Substitutions in a nanobody against an SLT domain protein

The target was a transglycosylase SLT domain-containing protein from Terriglobia, and the sequence used may represent just one domain of it. Its binding site combined a group of helices with an extended segment near the amino terminus.

Target sequence: MRKLITSGMFVMGIVSLPVSMSLSQARTTPSSDYRNDPRLQTLRNFFSKAECPAAKYSEAFLEAADAYELDWRLLPSLSFVESTGGKSARFNNLFGWDSGRAHFPNPIAAIHAVGYKLANSILYKDKSLDRLLATYNPKLEYAQKVKSVMRRISPSE

Starting nanobody (VHH) sequence: QVQLVETGGGLVQPGGSLRLSCAASGFNFSRFYMGWARQVPGKGLEWVSYISKDGSTGYQDSVKGRFTISRDNAKSTVYLQMNSLKPEDTAVYYCATFALIGEDEVLLLSWGQGTQVTVSS

Here is the predicted structure of the unmutated complex.
Amino acid sequence: MRKLITSGMFVMGIVSLPVSMSLSQARTTPSSDYRNDPRLQTLRNFFSKAECPAAKYSEAFLEAADAYELDWRLLPSLSFVESTGGKSARFNNLFGWDSGRAHFPNPIAAIHAVGYKLANSILYKDKSLDRLLATYNPKLEYAQKVKSVMRRISPSE
Amino acid sequence: QVQLVETGGGLVQPGGSLRLSCAASGFNFSRFYMGWARQVPGKGLEWVSYISKDGSTGYQDSVKGRFTISRDNAKSTVYLQMNSLKPEDTAVYYCATFALIGEDEVLLLSWGQGTQVTVSS
């Protein structure tokens, strides 16, 4: 059972979501350590001030941004514009993926699935921020909303 | 575009060995968890092994001690050394990029076309 991802302006024909699987014997191998990273507290403060459920996934946002080489403010800002940081999300779909129809096993999966697509999909790869945002949502004011949130998180960085 | 190309599958007798290779391109290989999943006939897709960007590894219980995953970041290549093969290891093996999404859950991000491994006398 596959769902189309349409909220981010995926071209027709992209019909699958990433597959998740259980690790029955997975070691919890820590990813990067963000405890002393000032971006972590900045994201936590931003989301907590607005009482967003996404605050507890701030580390996952940073991990995905670093893994996929995205501006660290991008995914948090998209989630804020699309679901107010999770307040209006259904099925862990923080990003309104597939016109709100996408289902994720948890919010961390949504963060990684969307981040990976923005970095590696033919639709998004190597685009400037303005072009990426116009592809994600072609409404004239959308890119300005997302960039405004990015500046609220951290100016120019 | 992301490409993952598996090689090294084939027919082998029980107790035998095979070494799978996966050539990766189109992404920053050294930043990704890499791993192997397999499609066993009559069953769903199951993970086999992963290797983190820092070299830490994980294995499904049924393959621990028999399979060894490794990576060569300079060649953008992942390997799976499979020893002491059993008929139940018969599957199509897919090289994949992974994300950890919980203590005991992974998300497949991309995968290749797969390579057939058949263990039969």

All structures and binding effects here were predicted rather than measured, and may be mistaken. Residues are numbered sequentially along each chain, not by an antibody convention.

The nanobody began with most of its contacts in CDR3, the third of its variable loops. Its Ala99, Ile101, Leu107, Leu109 and Ser110 faced the target's helices, while its Asp104, Val106 and Leu108 formed backbone hydrogen bonds with the amino-terminal segment. Each step made two substitutions in the parent sequence, meaning the best design up to that point.

Step 1 changed Tyr50 to Phe in CDR2 and Glu103 to Pro in CDR3. The tyrosine had rested against target Leu23, and the glutamate had no stable partner. The variant ranked higher and became the parent sequence. Phe50 only grazed target Leu23, as Pro103 did target Arg27, so contacts did not explain the gain. Proline may have stiffened the loop, but neither substitution was tested alone.

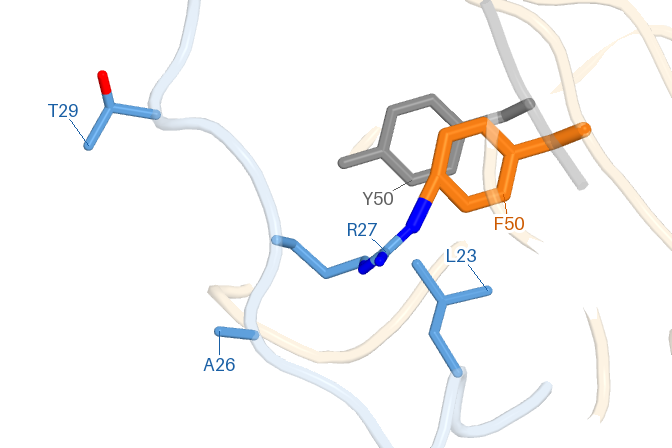
Tyr50 to Phe beside target Leu23 and Arg27, with the old side chain gray, the new one orange and target residues blue. Only one of the repeated predictions is pictured each time, with dashes for its possible hydrogen bonds; the text counts only contacts that most of the models share.

Step 2 changed Glu105 to Asn and Leu109 to Gln. Glu105 had brushed target Leu23, Pro105 and Asn106, while Leu109 lay against target Tyr68 and Tyr116. This pair ranked lower than the parent sequence, and no reliable complex was predicted. A polar amide probably suited the two aromatic rings less well than leucine did.

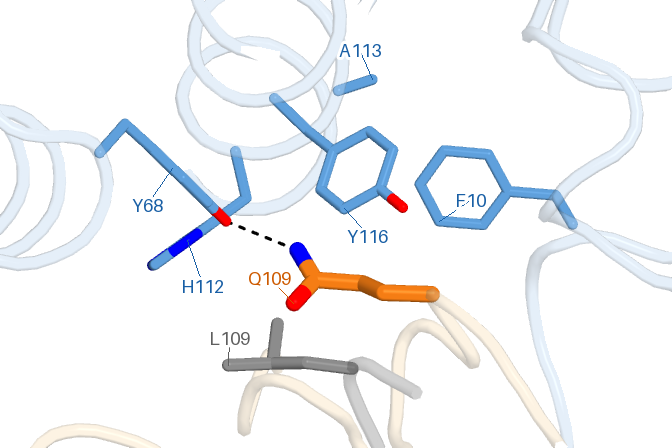
Leu109 to Gln near target Tyr68, His112 and Tyr116.

Step 3 combined Ala99 to Ser with Ile101 to Pro. Ala99 had touched target His112; Ile101 had packed against target Ile108 and Ala109, with its backbone hydrogen-bonded to target Asn106. The design ranked far lower and could not be placed with confidence. Proline lacks an amide hydrogen and restricts the backbone, which may have disrupted that bond.

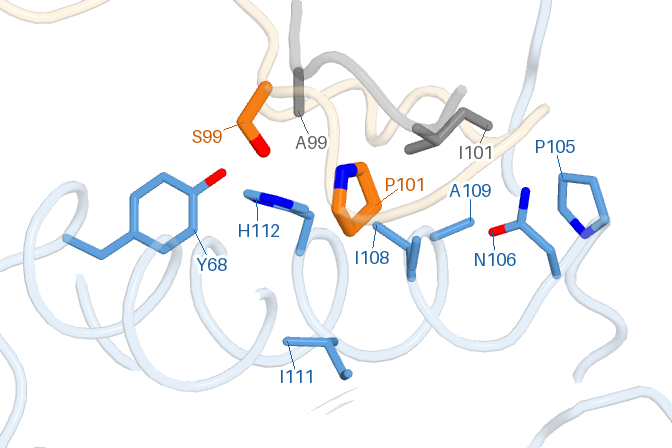
Ile101 to Pro and Ala99 to Ser, overlaid on the parent pose near target Asn106, Ile108 and His112.

In step 4, Glu105 to Leu accompanied Val106 to His. The glutamate had lightly touched target Leu23, Pro105 and Asn106, and the valine target Val19. The result ranked far lower, with no dependable pose. Such faint contacts did not account for so large a drop.

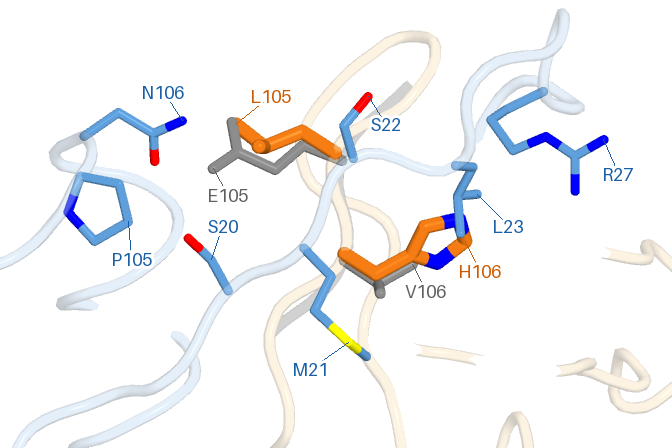
Val106 to His and Glu105 to Leu, overlaid on the parent pose near target Met21, Leu23 and Pro105.

Step 5 changed Leu109 to Tyr and Ser110 to Leu. Leu109 had contacted target Tyr68 and Tyr116, and Ser110 had hydrogen-bonded to the latter. The variant ranked far lower, and its placement was uncertain. Tyrosine may have crowded the target's rings, while leucine had no hydroxyl to replace that of serine.

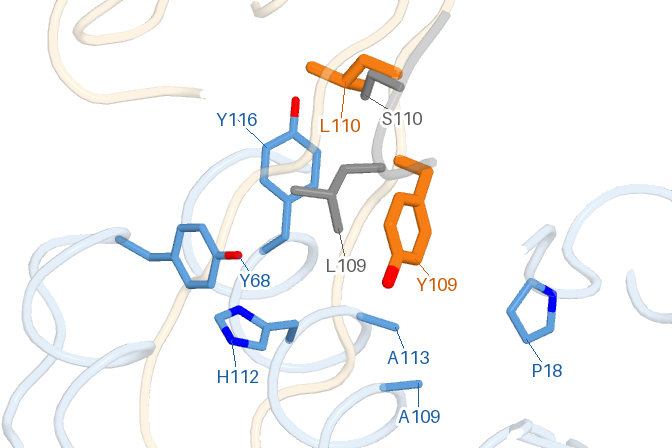
Leu109 to Tyr and Ser110 to Leu, overlaid on the parent pose near target Tyr68 and Tyr116.

Step 6 paired Asp104 to Thr with Ser110 to Ile. Asp104 had just reached target Leu23, whereas Ser110 both touched and hydrogen-bonded to target Tyr116. Together they ranked far lower and gave no convincing complex. Loss of the serine hydroxyl was a plausible cause shared with step 5.

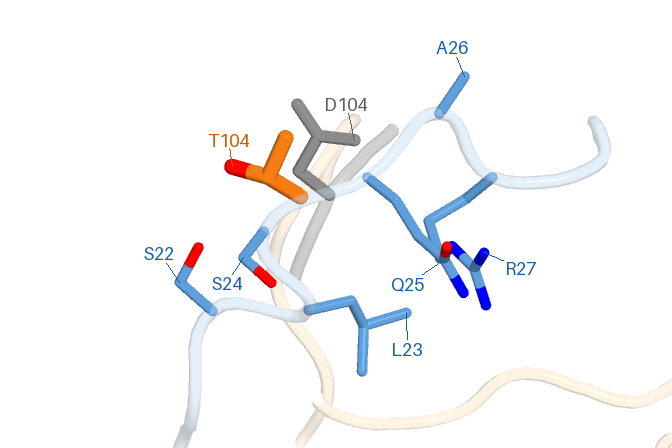
Asp104 to Thr, overlaid on the parent pose near target Leu23 and Arg27.

Step 7 changed Gly58 to His, at a CDR2 position without a regular contact, and Glu105 to Asp, at the fringe of target Leu23, Pro105 and Asn106. This design also ranked far lower, with no trustworthy pose. Because aspartate kept the charge, its shorter reach or the bulk of histidine seemed a likelier cause.

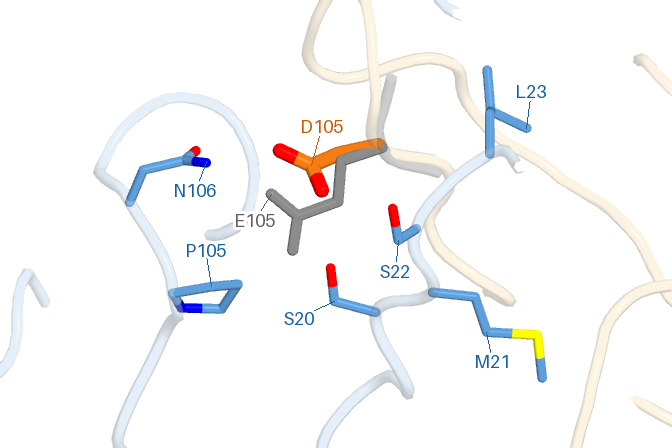
Glu105 to Asp near target Leu23, Pro105 and Asn106.

Step 8 introduced Phe50 to Ile and Val106 to Phe, where the old residues had skimmed target Leu23 and Val19, respectively. The variant ranked lower. Both new side chains packed against target Leu17 and Met21 in a shifted pose, but binder Leu107 lost its contact with target Ala109. Added packing on the extended segment apparently came at the expense of the fit on the helix.

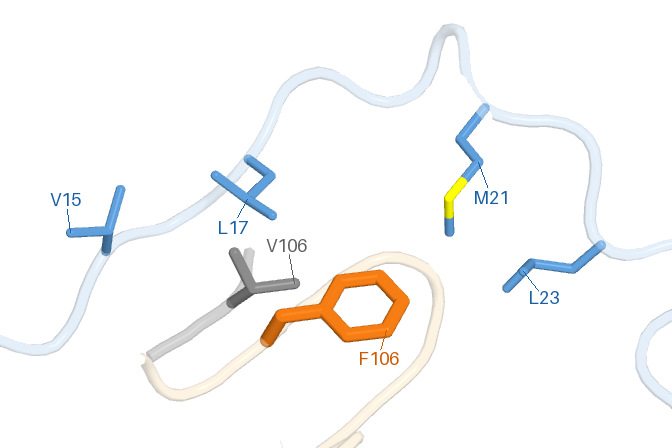
Val106 to Phe near target Leu17 and Met21, with the parent binder overlaid on the new pose.

Step 9 tried Phe50 to Ile again, now with Ile101 to Arg. Phe50 had little contact with target Leu23, while Ile101 sat against target Ile108 and Ala109. The combination ranked far lower, and no clear binding arrangement emerged. A long, charged side chain was probably a poor match for that small nonpolar patch.

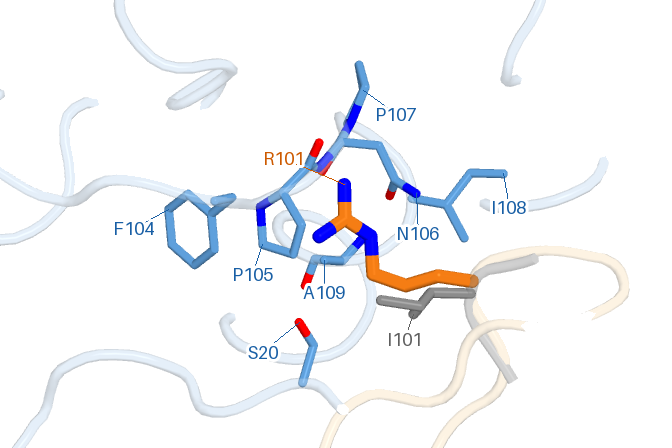
Ile101 to Arg, overlaid on the parent pose near target Asn106, Ile108 and Ala109.

Step 10 changed Phe32 to Asn in CDR1 and Gly58 to Ala. Phe32 had leaned on target Tyr68 and Tyr116, and Gly58 had no lasting contact. The design ranked higher, and both substitutions entered the parent sequence. In a shifted pose, Asn32 hydrogen-bonded to the backbone of target Ala67, and Ala58 packed against target Leu23. Either contact could have helped, and a methyl group may have fitted where the histidine of step 7 could not.

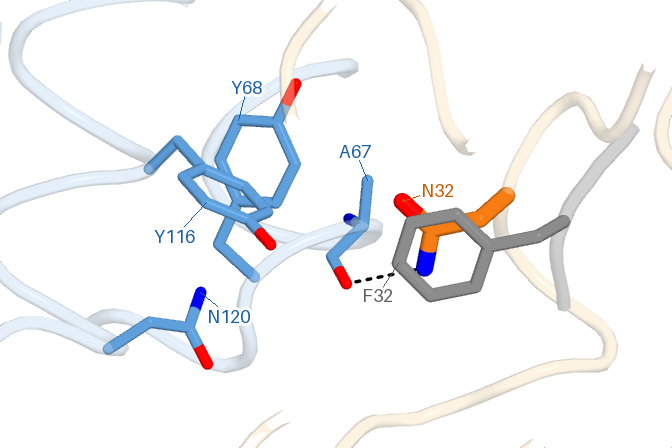
Phe32 to Asn near target Ala67, Tyr68 and Tyr116.

Step 11 changed Phe27 to Trp in CDR1 and Leu108 to Phe. The old residues had made glancing contact with target Asn120 and Gly13, respectively. Against the new parent sequence, this ranked lower. The pose moved and binder Thr97 met target Tyr116, but Trp27 still only grazed target Asn120 and Phe108 found no consistent partner. The larger rings seemed to add bulk without useful packing.

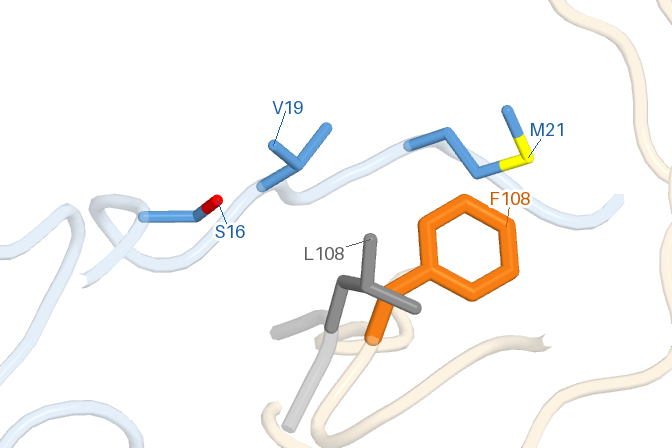
Leu108 to Phe with target Ser16, Val19 and Met21.

Step 12 combined Ile101 to Val with Leu109 to Ser. The isoleucine had covered target Ile108 and Ala109, and the leucine target Tyr68 and Tyr116. The variant ranked far lower and lacked a credible pose. Shortening both side chains probably left two hydrophobic patches underfilled at once.

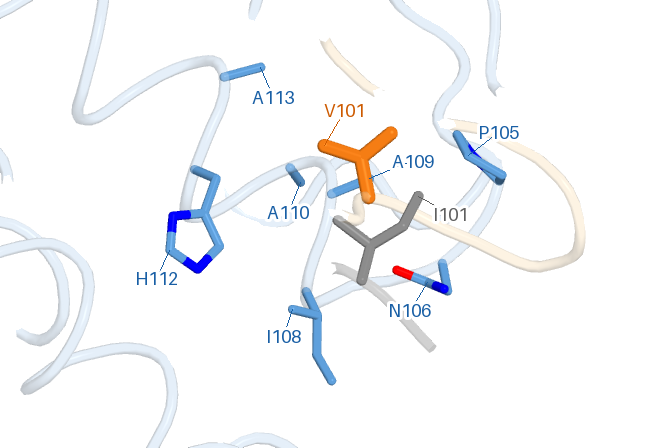
Ile101 to Val, overlaid on the parent pose near target Ile108 and Ala109.

In step 13 the substitutions were Asp104 to Leu and Val106 to Tyr. Asp104 had brushed target Val19 and Arg27, and Val106 target Leu17. The pair ranked far lower. Tyr106 packed against target Leu17 and Leu23, and Leu104 grazed target Leu17 and Ser22, so the contacts left the drop unexplained. As in step 8, a design with an aromatic residue at binder position 106 gained packing yet lost rank.

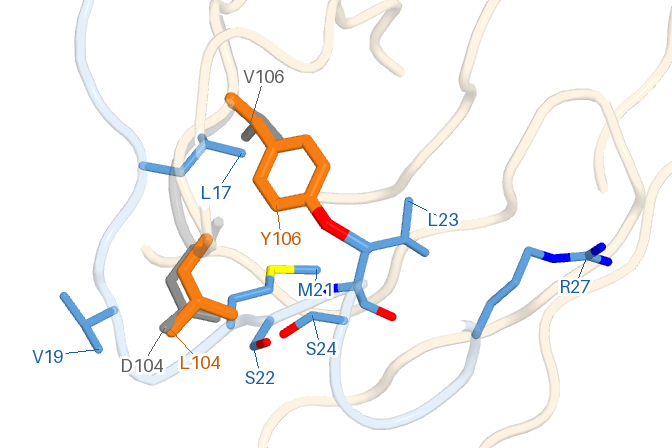
Val106 to Tyr and Asp104 to Leu near target Leu17, Ser22 and Leu23.

Step 14 changed Arg31 to Tyr in CDR1 and Leu109 to Phe. Arg31 had rested on target Ala67, and Leu109 on target Tyr68 and Tyr116. The design ranked far lower, with no reliably modelled complex. Phenylalanine preserved hydrophobicity, hinting that shape also mattered there, although the loss of arginine could have been responsible.

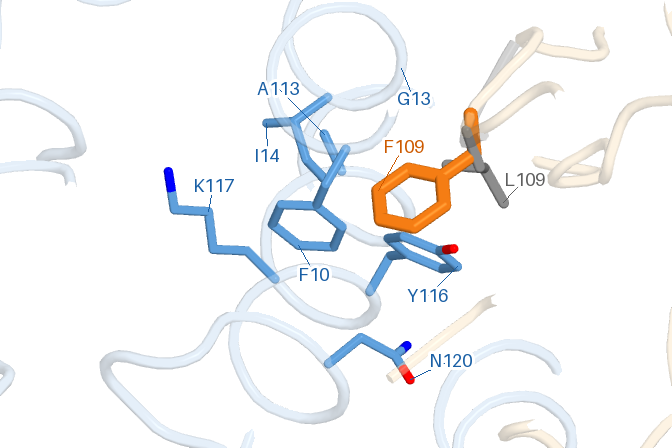
Leu109 to Phe, overlaid on the parent pose near target Ile14, Ala113 and Tyr116.

Step 15 paired Asn28 to Glu in CDR1 with Ile101 to Phe. Asn28 had hydrogen-bonded to target Glu69, and Ile101 had contacted target Asn106, Ile108 and Ala109. This variant ranked far lower and could not be positioned reliably. The new glutamate may have repelled target Glu69, and the ring may have been too large for the isoleucine's place.

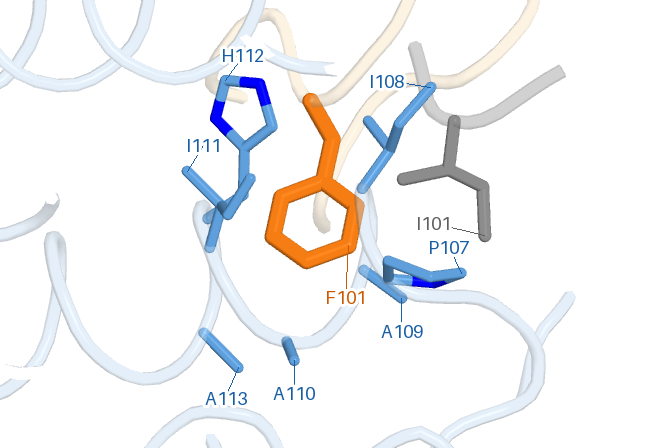
Ile101 to Phe, overlaid on the parent pose near target Ile108, Ala109 and His112.

Step 16 changed Tyr59 to Ile in CDR2 and Phe98 to Val in CDR3. Tyr59 had scarcely reached target Met21, and Phe98 had no persistent target contact. Ranking higher, the variant became the parent sequence. The new residues made no more contact than the old, but the pose shifted: binder Leu45, Phe50 and Leu100 gained packing against target Leu17, Val19 and Arg27, respectively. The benefit was probably indirect, with smaller side chains letting the partners settle differently.

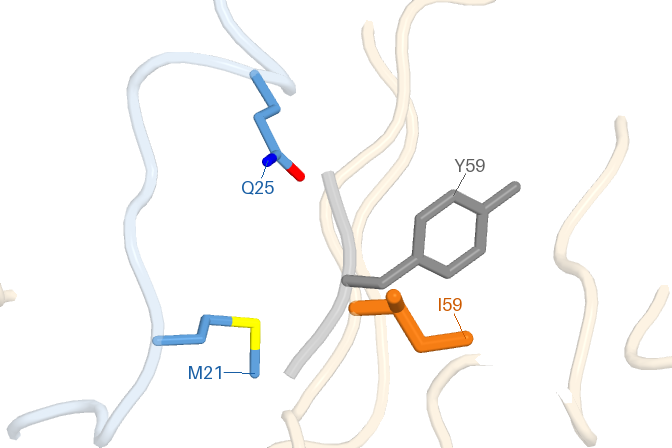
Tyr59 to Ile near target Met21 and Gln25.

Step 17 introduced Pro103 to Ile and Leu109 to Ile. Pro103 had lightly touched target Met21 and Leu23, while Leu109 now lay against target Ile14, Tyr68 and Tyr116. The result ranked far lower. Of those three partners Ile109 kept only Tyr116, and in the altered pose binder Phe50 and Val106 lost packing on the extended segment. Moving the side chain's branch point, freeing the loop from proline, or both may have spoiled the fit.

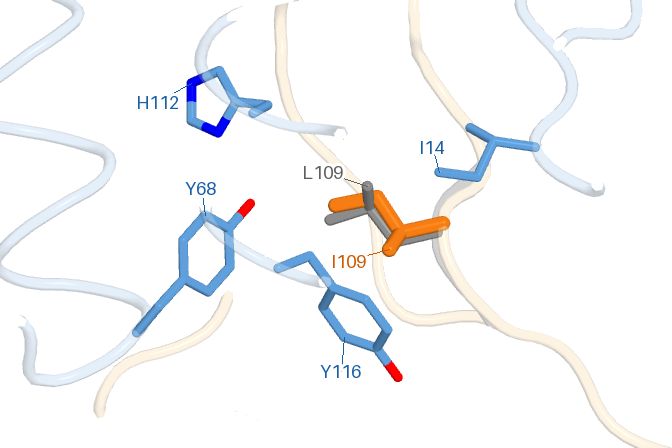
Leu109 to Ile among target Ile14, Tyr68 and Tyr116.

Step 18 changed Leu108 to Ile and Leu109 to His. Leu108 had packed against target Val15 and paired with its backbone, and Leu109 had touched target Ile14, Tyr68 and Tyr116. The design ranked lower. Ile108 still touched target Val15, but its backbone bond moved to target Gly13. His109 hydrogen-bonded to target Tyr68 and packed against both tyrosines and target His112. As the pose shifted, binder Trp47 exchanged target Val19 for Met21, and binder Leu45 and Phe50 lost the contacts gained in step 16. The new bond apparently did not repay those losses.

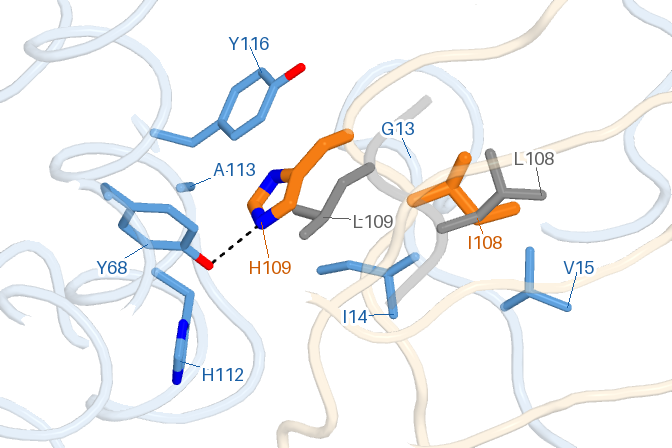
Leu109 to His and Leu108 to Ile near target Gly13, Val15, Tyr68 and Tyr116.

The best design overall came from step 16 and ranked far higher than the start, with a confidently predicted interface. It carried Phe32 to Asn, Tyr50 to Phe, Gly58 to Ala, Tyr59 to Ile, Phe98 to Val and Glu103 to Pro.

Final sequence: QVQLVETGGGLVQPGGSLRLSCAASGFNFSRNYMGWARQVPGKGLEWVSFISKDGSTAIQDSVKGRFTISRDNAKSTVYLQMNSLKPEDTAVYYCATVALIGPDEVLLLSWGQGTQVTVSS

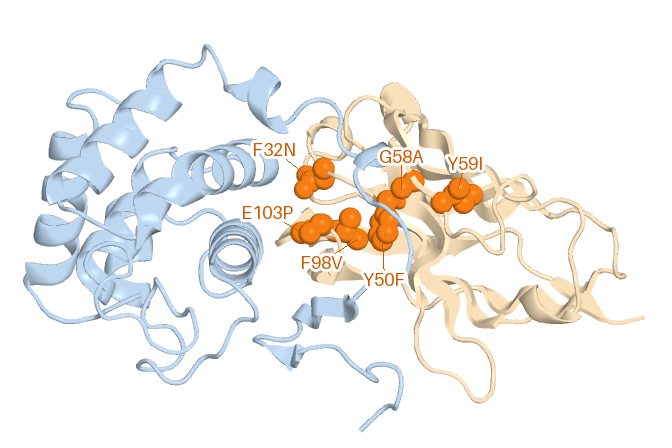
The final complex, with the target pale blue, the binder pale orange and side chains that differ from the start as orange spheres.

On the target's helices, the predictions favored aliphatic side chains of particular shapes: binder Ile101 against target Ile108 and Ala109, binder Leu107 against target Ala109, His112 and Ala113, and binder Leu109 against target Tyr68 and Tyr116. Around these they favored a small Ala99 beside target His112 and neutral hydrogen-bonding residues, with binder Ser110, Asn28 and Asn32 meeting target Tyr116, Glu69 and the Ala67 backbone, respectively.

Along the extended segment, the favored design paired the backbones of binder Asp104, Val106 and Leu108 with target Val19, Leu17 and Val15, while binder Leu45, Trp47 and Phe50 supplied hydrophobic cover. The predictions disfavored every variant that replaced binder Ile101, Glu105, Leu109 or Ser110, or put a ring at binder position 106, although paired substitutions left individual effects uncertain. They favored keeping the CDR3 contact residues intact and adjusting the positions around them, often with smaller side chains.